User: The target is the protein component of ribonuclease P from Alphaproteobacteria, part of the enzyme that trims precursor tRNAs.

Its sequence is: MRRRADFLALRQAQGCSTKSFLAVKRPRNDDDSTIRFGFTVTKKIGKAVRRNRIRRRLREAARAVGPGHGEPGCDYVLIARAAAADRGWSALLDDLRRALLSLARNPK

The starting binder is this nanobody: QVQLQESGGGLVQPGGSLRLSCAASGFDIDWSLISWVRQAPGEGREWVSSIVSLVDRTFYAKSVKGRFTIARDNVKNTLYLLMDSLKSDDTAVYYCAKNWDVKKGEGPSWGQGTQVTVSS

In silico complex, binder last:
Amino acid sequence: MRRRADFLALRQAQGCSTKSFLAVKRPRNDDDSTIRFGFTVTKKIGKAVRRNRIRRRLREAARAVGPGHGEPGCDYVLIARAAAADRGWSALLDDLRRALLSLARNPK
Amino acid sequence: QVQLQESGGGLVQPGGSLRLSCAASGFDIDWSLISWVRQAPGEGREWVSSIVSLVDRTFYAKSVKGRFTIARDNVKNTLYLLMDSLKSDDTAVYYCAKNWDVKKGEGPSWGQGTQVTVSS
């Protein structure tokens, strides 16, 4: 049922949930090997101060984890959950490492 | 237990319309990326559309953009795919699928599928 071919069928828009966010991967299929991250924090999360805190934490996590775990030539969007504001820093990094591994075309 | 149940398939003429439903249980669809994928006879599976309901972000394959609409049902934990201007090459079994969940260590979850047949 969940075969390798089934994973390939989902390449256009892949997602992976963690406690802190939903990660959505979009391969760009261009000549640029850059790894890009975008961040979405909805008003459902809370007030502006809390949303800004979450955005900063996710941006910094992406800078720390992205070069080593991101797939070249892909865009990622991290759609925040409320837990991202208060998630321990090392746990947030682990969430992102695991999400990127799960979304990788050739996971290790 | 994550489960997905597709329904709403049938036989239609070219140019016709159908609405498929994806009833989900065991997880909250608002916090997931849910996809429609189709498989024509003798073909591999082809991605059709995806939605992240929490933020109303939708994605479409070029072959269906402008003709198909993915949307959240007013009933909780249900999505639908509104298919307009159907063509014979839209004939396939349509599946909905849930994204991976890192905490559970599971790959994508699939439903059993619903048949759509477009014939002249």

Which site are we looking at?

Advisor: The site covers the target strand from Q14 to S17, neighboring strands carrying L22, V24 and I79, and the surrounding loops and helices. Numbering is sequential along each chain and follows no antibody scheme. All structures and outcomes here are computed predictions, with no binding measurements behind them.

User: What does the first trial, K to D at position 103 in CDR3, do?

Advisor: Predicted affinity rises sharply, and this becomes the best design so far. The starting nanobody cannot be placed reliably on the target. With the substitution, binder D103 rests against target T18 and K19, hydrogen bonds to the K19 backbone and forms a salt bridge with target R98, although the like-charged target D95 is close. The lysine may have been repelled by the two basic residues.

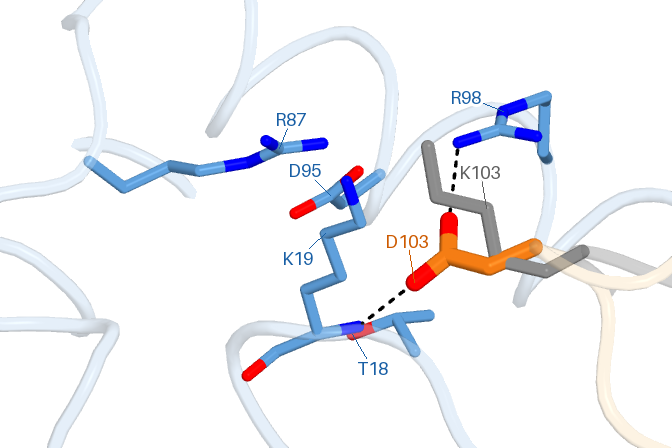
K to D at position 103, with the old side chain gray, the new one orange, and target T18, K19, D95 and R98 blue. Dashes in these pictures mark polar contacts in a single prediction; a bond that most other predictions lack is treated as absent in the text.

User: Keeping D103, what about S to H at position 35 in CDR1?

Advisor: It is a far poorer predicted binder. Binder S35 only grazes target A13, and with histidine the complex has no dependable arrangement. Perhaps the ring needs more room than this spot offers.

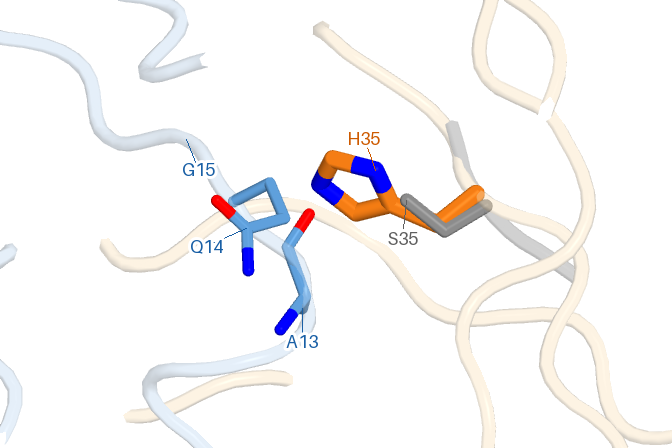
S to H at position 35, with target A13, Q14 and G15.

User: And D to F at position 101 in CDR3?

Advisor: This is predicted to destabilize the complex greatly. The aspartate makes only light contact with target S17, yet phenylalanine leaves the binder's placement uncertain. Either the added bulk or the lost charge could be responsible.

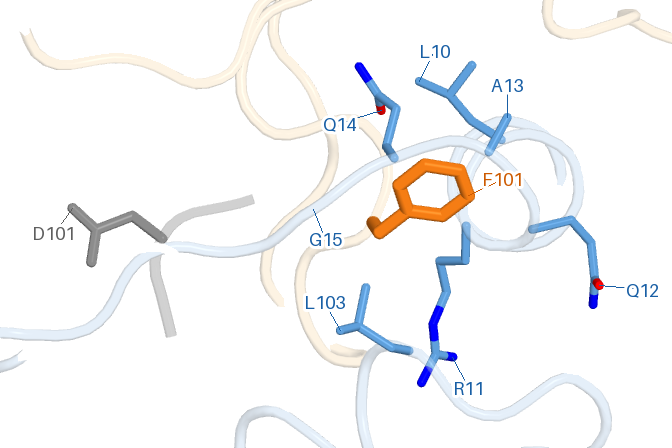
D to F at position 101, laid onto the earlier design's pose, with target L10 through G15.

User: How does N to G at position 99 in CDR3 fare?

Advisor: Predicted affinity falls. Binder N99 lies against target G15 and hydrogen bonds to target S17, whereas glycine hardly reaches G15. The binder shifts, gaining hydrogen bonds elsewhere but losing the one from its D103 to target K19. The asparagine probably helps hold the loop in register.

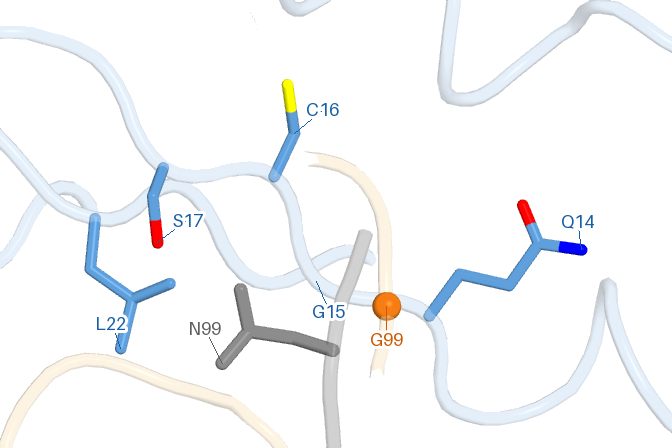
N to G at position 99, with target G15, C16 and S17.

User: What happens with D to Y at position 30 in CDR1?

Advisor: The variant is a poorer predicted binder. Both side chains merely brush target K44, but binder W31 loses contact with target A80, and binder L54 with K44. Tyrosine may unsettle its neighbors while removing a charge suited to the nearby lysine.

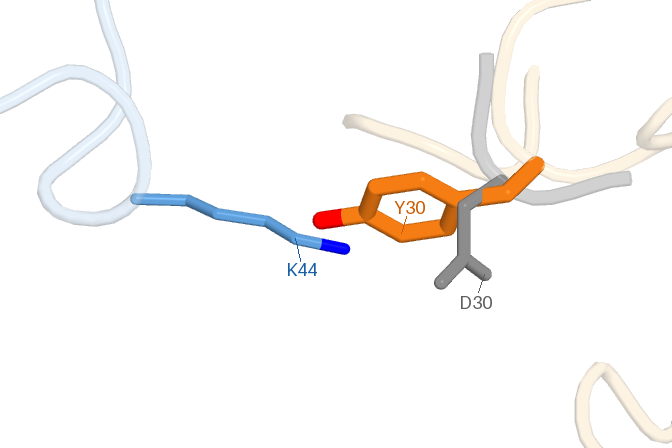
D to Y at position 30, with target K44.

User: What about N to L at position 99?

Advisor: Predicted affinity falls steeply, and no reliable binding arrangement emerges. Leucine is close to asparagine in size, but its side chain cannot hydrogen bond to target S17. Since glycine cannot either, that bond is a likely reason to retain binder N99.

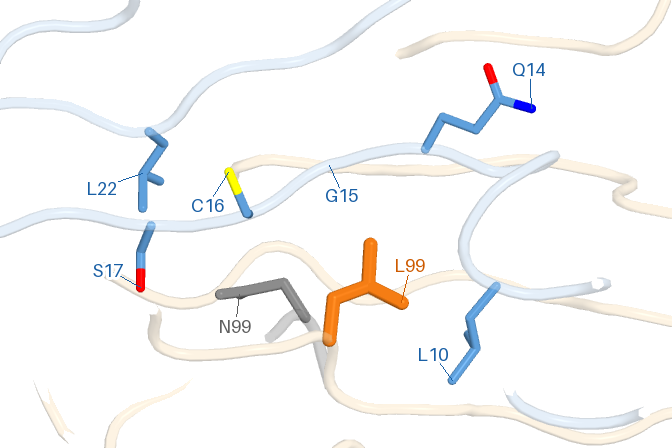
N to L at position 99, with target G15, S17 and L22.

User: And S to A at position 32 in CDR1?

Advisor: This is a far better predicted binder, so A32 joins D103 in the best design so far. Serine and alanine both just skim target L22. Binder R45 gains contact with target A9, while binder V52 and D103 lose contact with target L22 and T18, respectively. These changes do not explain so large a gain.

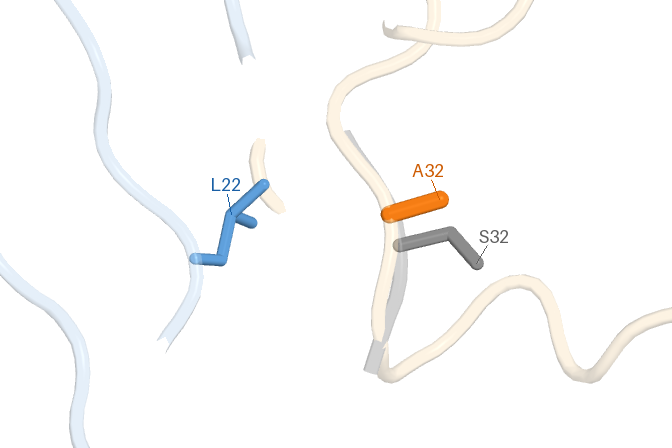
S to A at position 32, with target L22.

User: What does V to L at position 102 in CDR3 do?

Advisor: Predicted affinity holds about steady, so valine stays. Both residues sit against target C16, T18 and R98 and share a backbone hydrogen bond with target S17. Leucine also reaches target A99 and S102, and its backbone bonds to R98, without evident benefit.

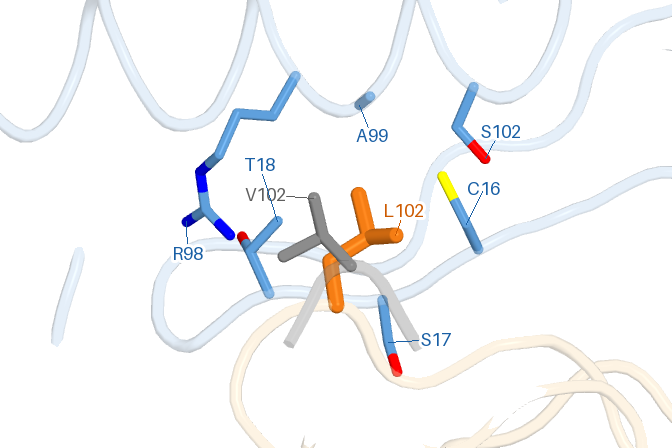
V to L at position 102, with target C16, T18, R98, A99 and S102.

User: How about L to Q at position 33 in CDR1?

Advisor: The substitution is predicted to destabilize the complex severely. Leucine covers target Q14 and G15, whereas glutamine meets target L22 and hydrogen bonds to the backbone of target A13. Binder N99 also loses its contact with G15. The new bond apparently cannot replace a nonpolar cover over the strand.

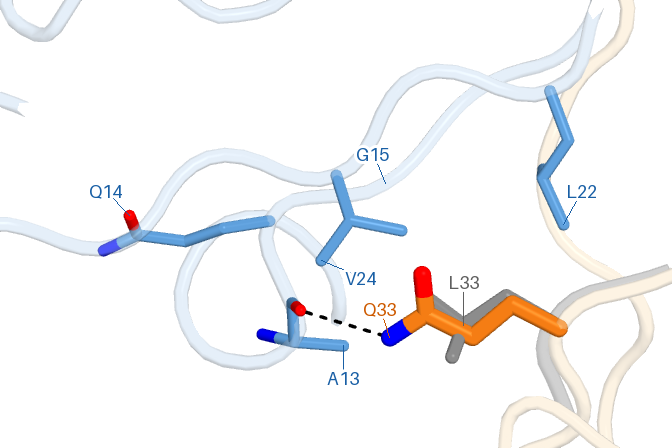
L to Q at position 33, with target A13, Q14, G15 and L22.

User: And V to Q at position 102?

Advisor: Predicted binding is essentially unchanged. Glutamine keeps the contacts with target C16 and R98 and the backbone bond to target S17. It gains a hydrogen bond to target S102 but leaves target T18, and binder D103 loses its salt bridge. The backbone pairing, shared by all three residues tried here, may matter more than the side chain.

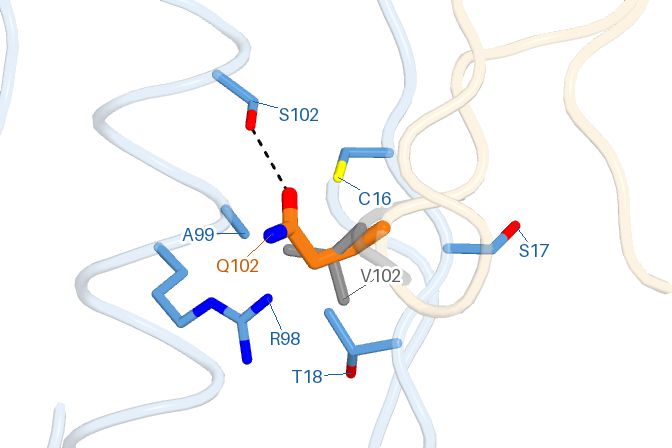
V to Q at position 102, with target C16, S17, R98 and S102.

User: What comes of V to L at position 52 in CDR2?

Advisor: It is a comparable predicted binder and is not carried forward. Valine contacts target I79, while leucine contacts target L22 and V24, which looks like an even trade within one hydrophobic patch.

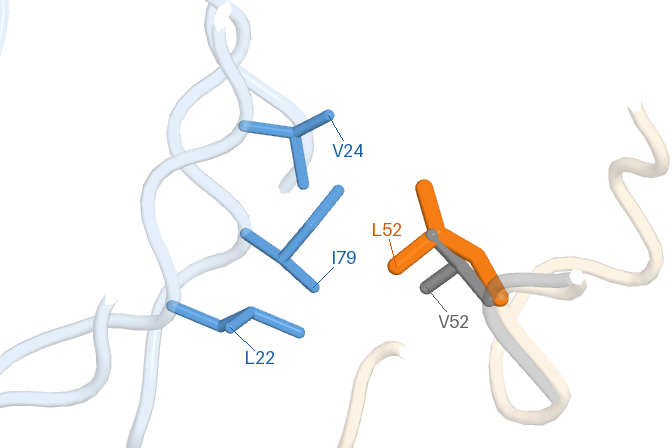
V to L at position 52, with target L22, V24 and I79.

User: What about W to A at position 100 in CDR3?

Advisor: Predicted affinity rises, and the best design so far now carries A32, A100 and D103. Tryptophan leans on target C16 and S102, with backbone hydrogen bonds to target G15 and S17. Alanine keeps only the S17 bond, but binder D101 and D103 settle against target S17 and T18, respectively. A smaller side chain may let the loop seat better, despite some contacts lost elsewhere.

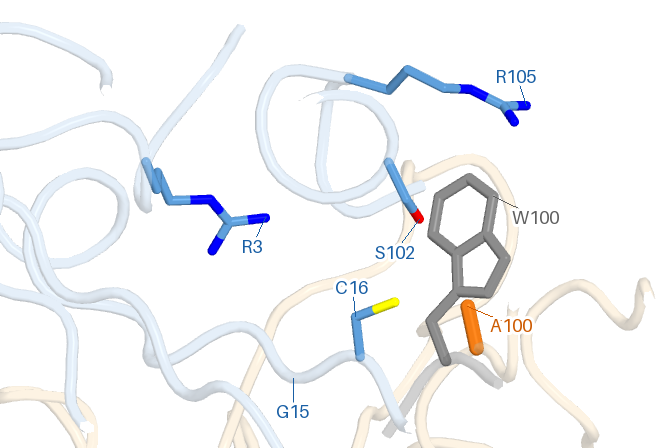
W to A at position 100, with target G15, C16 and S102.

User: How does D to S at position 101 fare?

Advisor: Predicted affinity hardly moves, so aspartate remains. Serine touches target S17 more lightly than aspartate now does. The charge seems dispensable, which points to bulk as the likelier problem with phenylalanine.

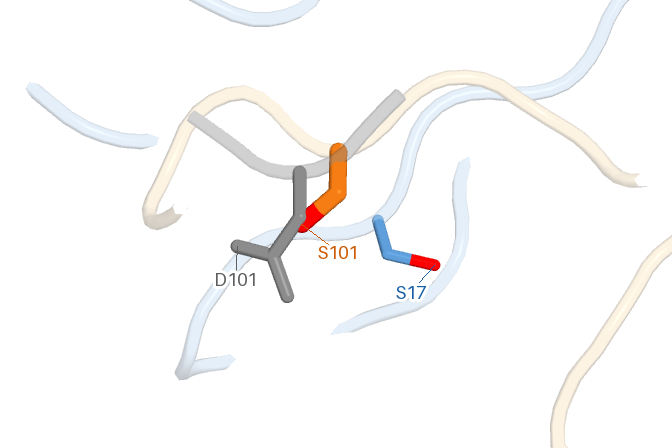
D to S at position 101, with target S17.

User: And R to L at position 57 in CDR2?

Advisor: The complex is predicted to be about as stable, and arginine is retained. Binder R57 lies near the like-charged target R26, while leucine just grazes target V24. Any repulsion appears to cost little.

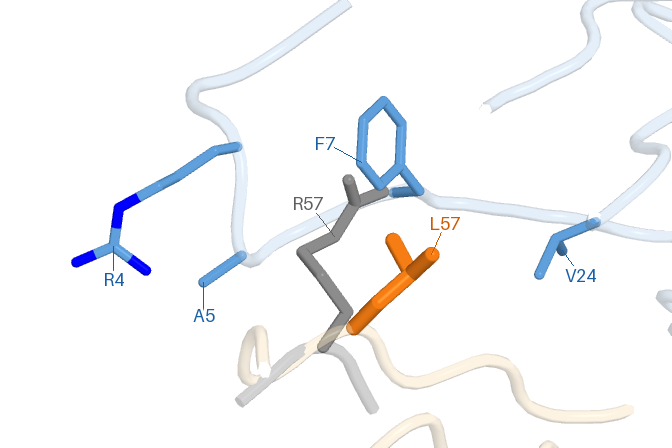
R to L at position 57, with target R4, A5, F7 and V24.

User: What does A to V at position 100 do?

Advisor: Predicted affinity stays level, so alanine is kept. Both residues make the same backbone hydrogen bond with target S17, suggesting that either compact side chain fits.

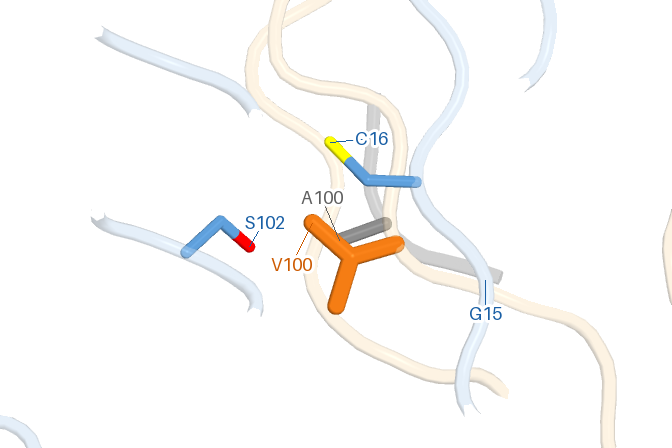
A to V at position 100, with target G15, C16 and S102.

User: What about D to G at position 103?

Advisor: It is about as good a predicted binder, and aspartate stays. In the best design so far, binder D103 rests on target T18 and K19 without its earlier salt bridge, and glycine only brushes that area. The first trial's gain may therefore owe more to removing lysine than to adding aspartate.

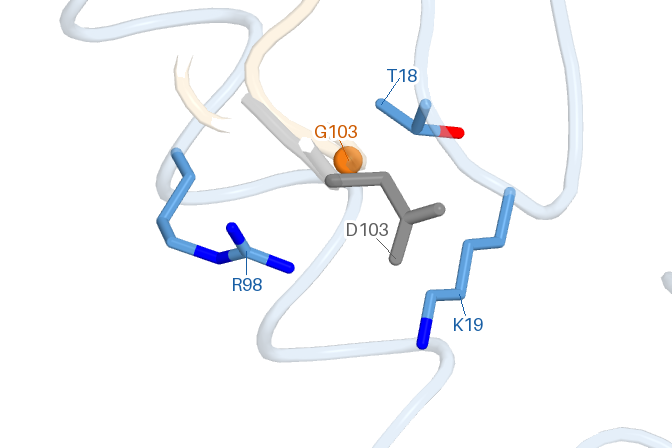
D to G at position 103, with target T18, K19 and R98.

User: And F to Q at position 59 in CDR2?

Advisor: There is little change in predicted affinity, and the substitution is not kept. Phenylalanine lies against target A13 and R26, whereas glutamine lightly meets target Q12 and R26. The ring does not seem essential.

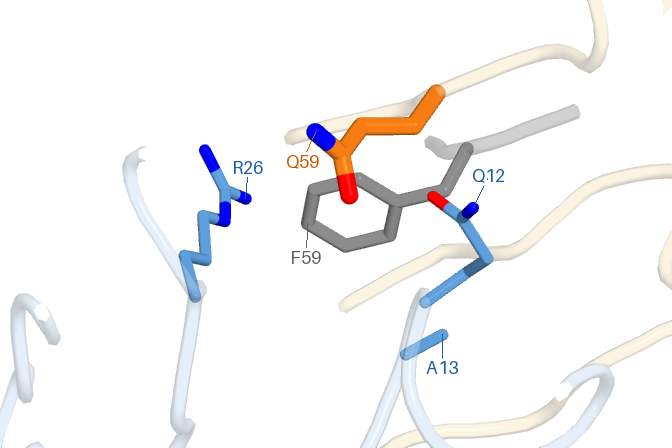
F to Q at position 59, with target Q12, A13 and R26.

User: Which design is best overall?

Advisor: It combines K to D at position 103, S to A at position 32 and W to A at position 100. It is a far better predicted binder than the start, with a confidently modelled interface.

Its sequence is: QVQLQESGGGLVQPGGSLRLSCAASGFDIDWALISWVRQAPGEGREWVSSIVSLVDRTFYAKSVKGRFTIARDNVKNTLYLLMDSLKSDDTAVYYCAKNADVDKGEGPSWGQGTQVTVSS

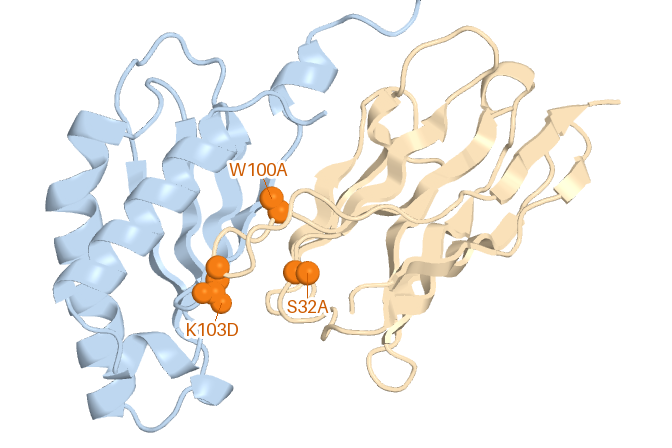
The whole final complex, with the target pale blue, the binder pale orange and the side chains that differ from the start as orange spheres.

User: What does this target want from a binder?

Advisor: The predictions favor a CDR3 that pairs with the target strand at S17, through the backbone of binder positions 100 and 102 and the side chain of binder N99. Position 100 suits compact alanine or valine, 101 aspartate or serine, and 102 valine, leucine or glutamine. Position 103, near target K19 and R98, accepts aspartate or glycine.

In CDR1, they favor leucine at 33 over target G15, alanine at 32, serine at 35 and aspartate at 30, which forms a salt bridge with target K44 in the final model. Binder positions 52, 57 and 59 tolerate the substitutions tried.

The predictions argue against lysine at binder position 103, bulky rings at 30, 35, 100 and 101, polar glutamine at 33, and losing the hydrogen-bonding side chain at 99.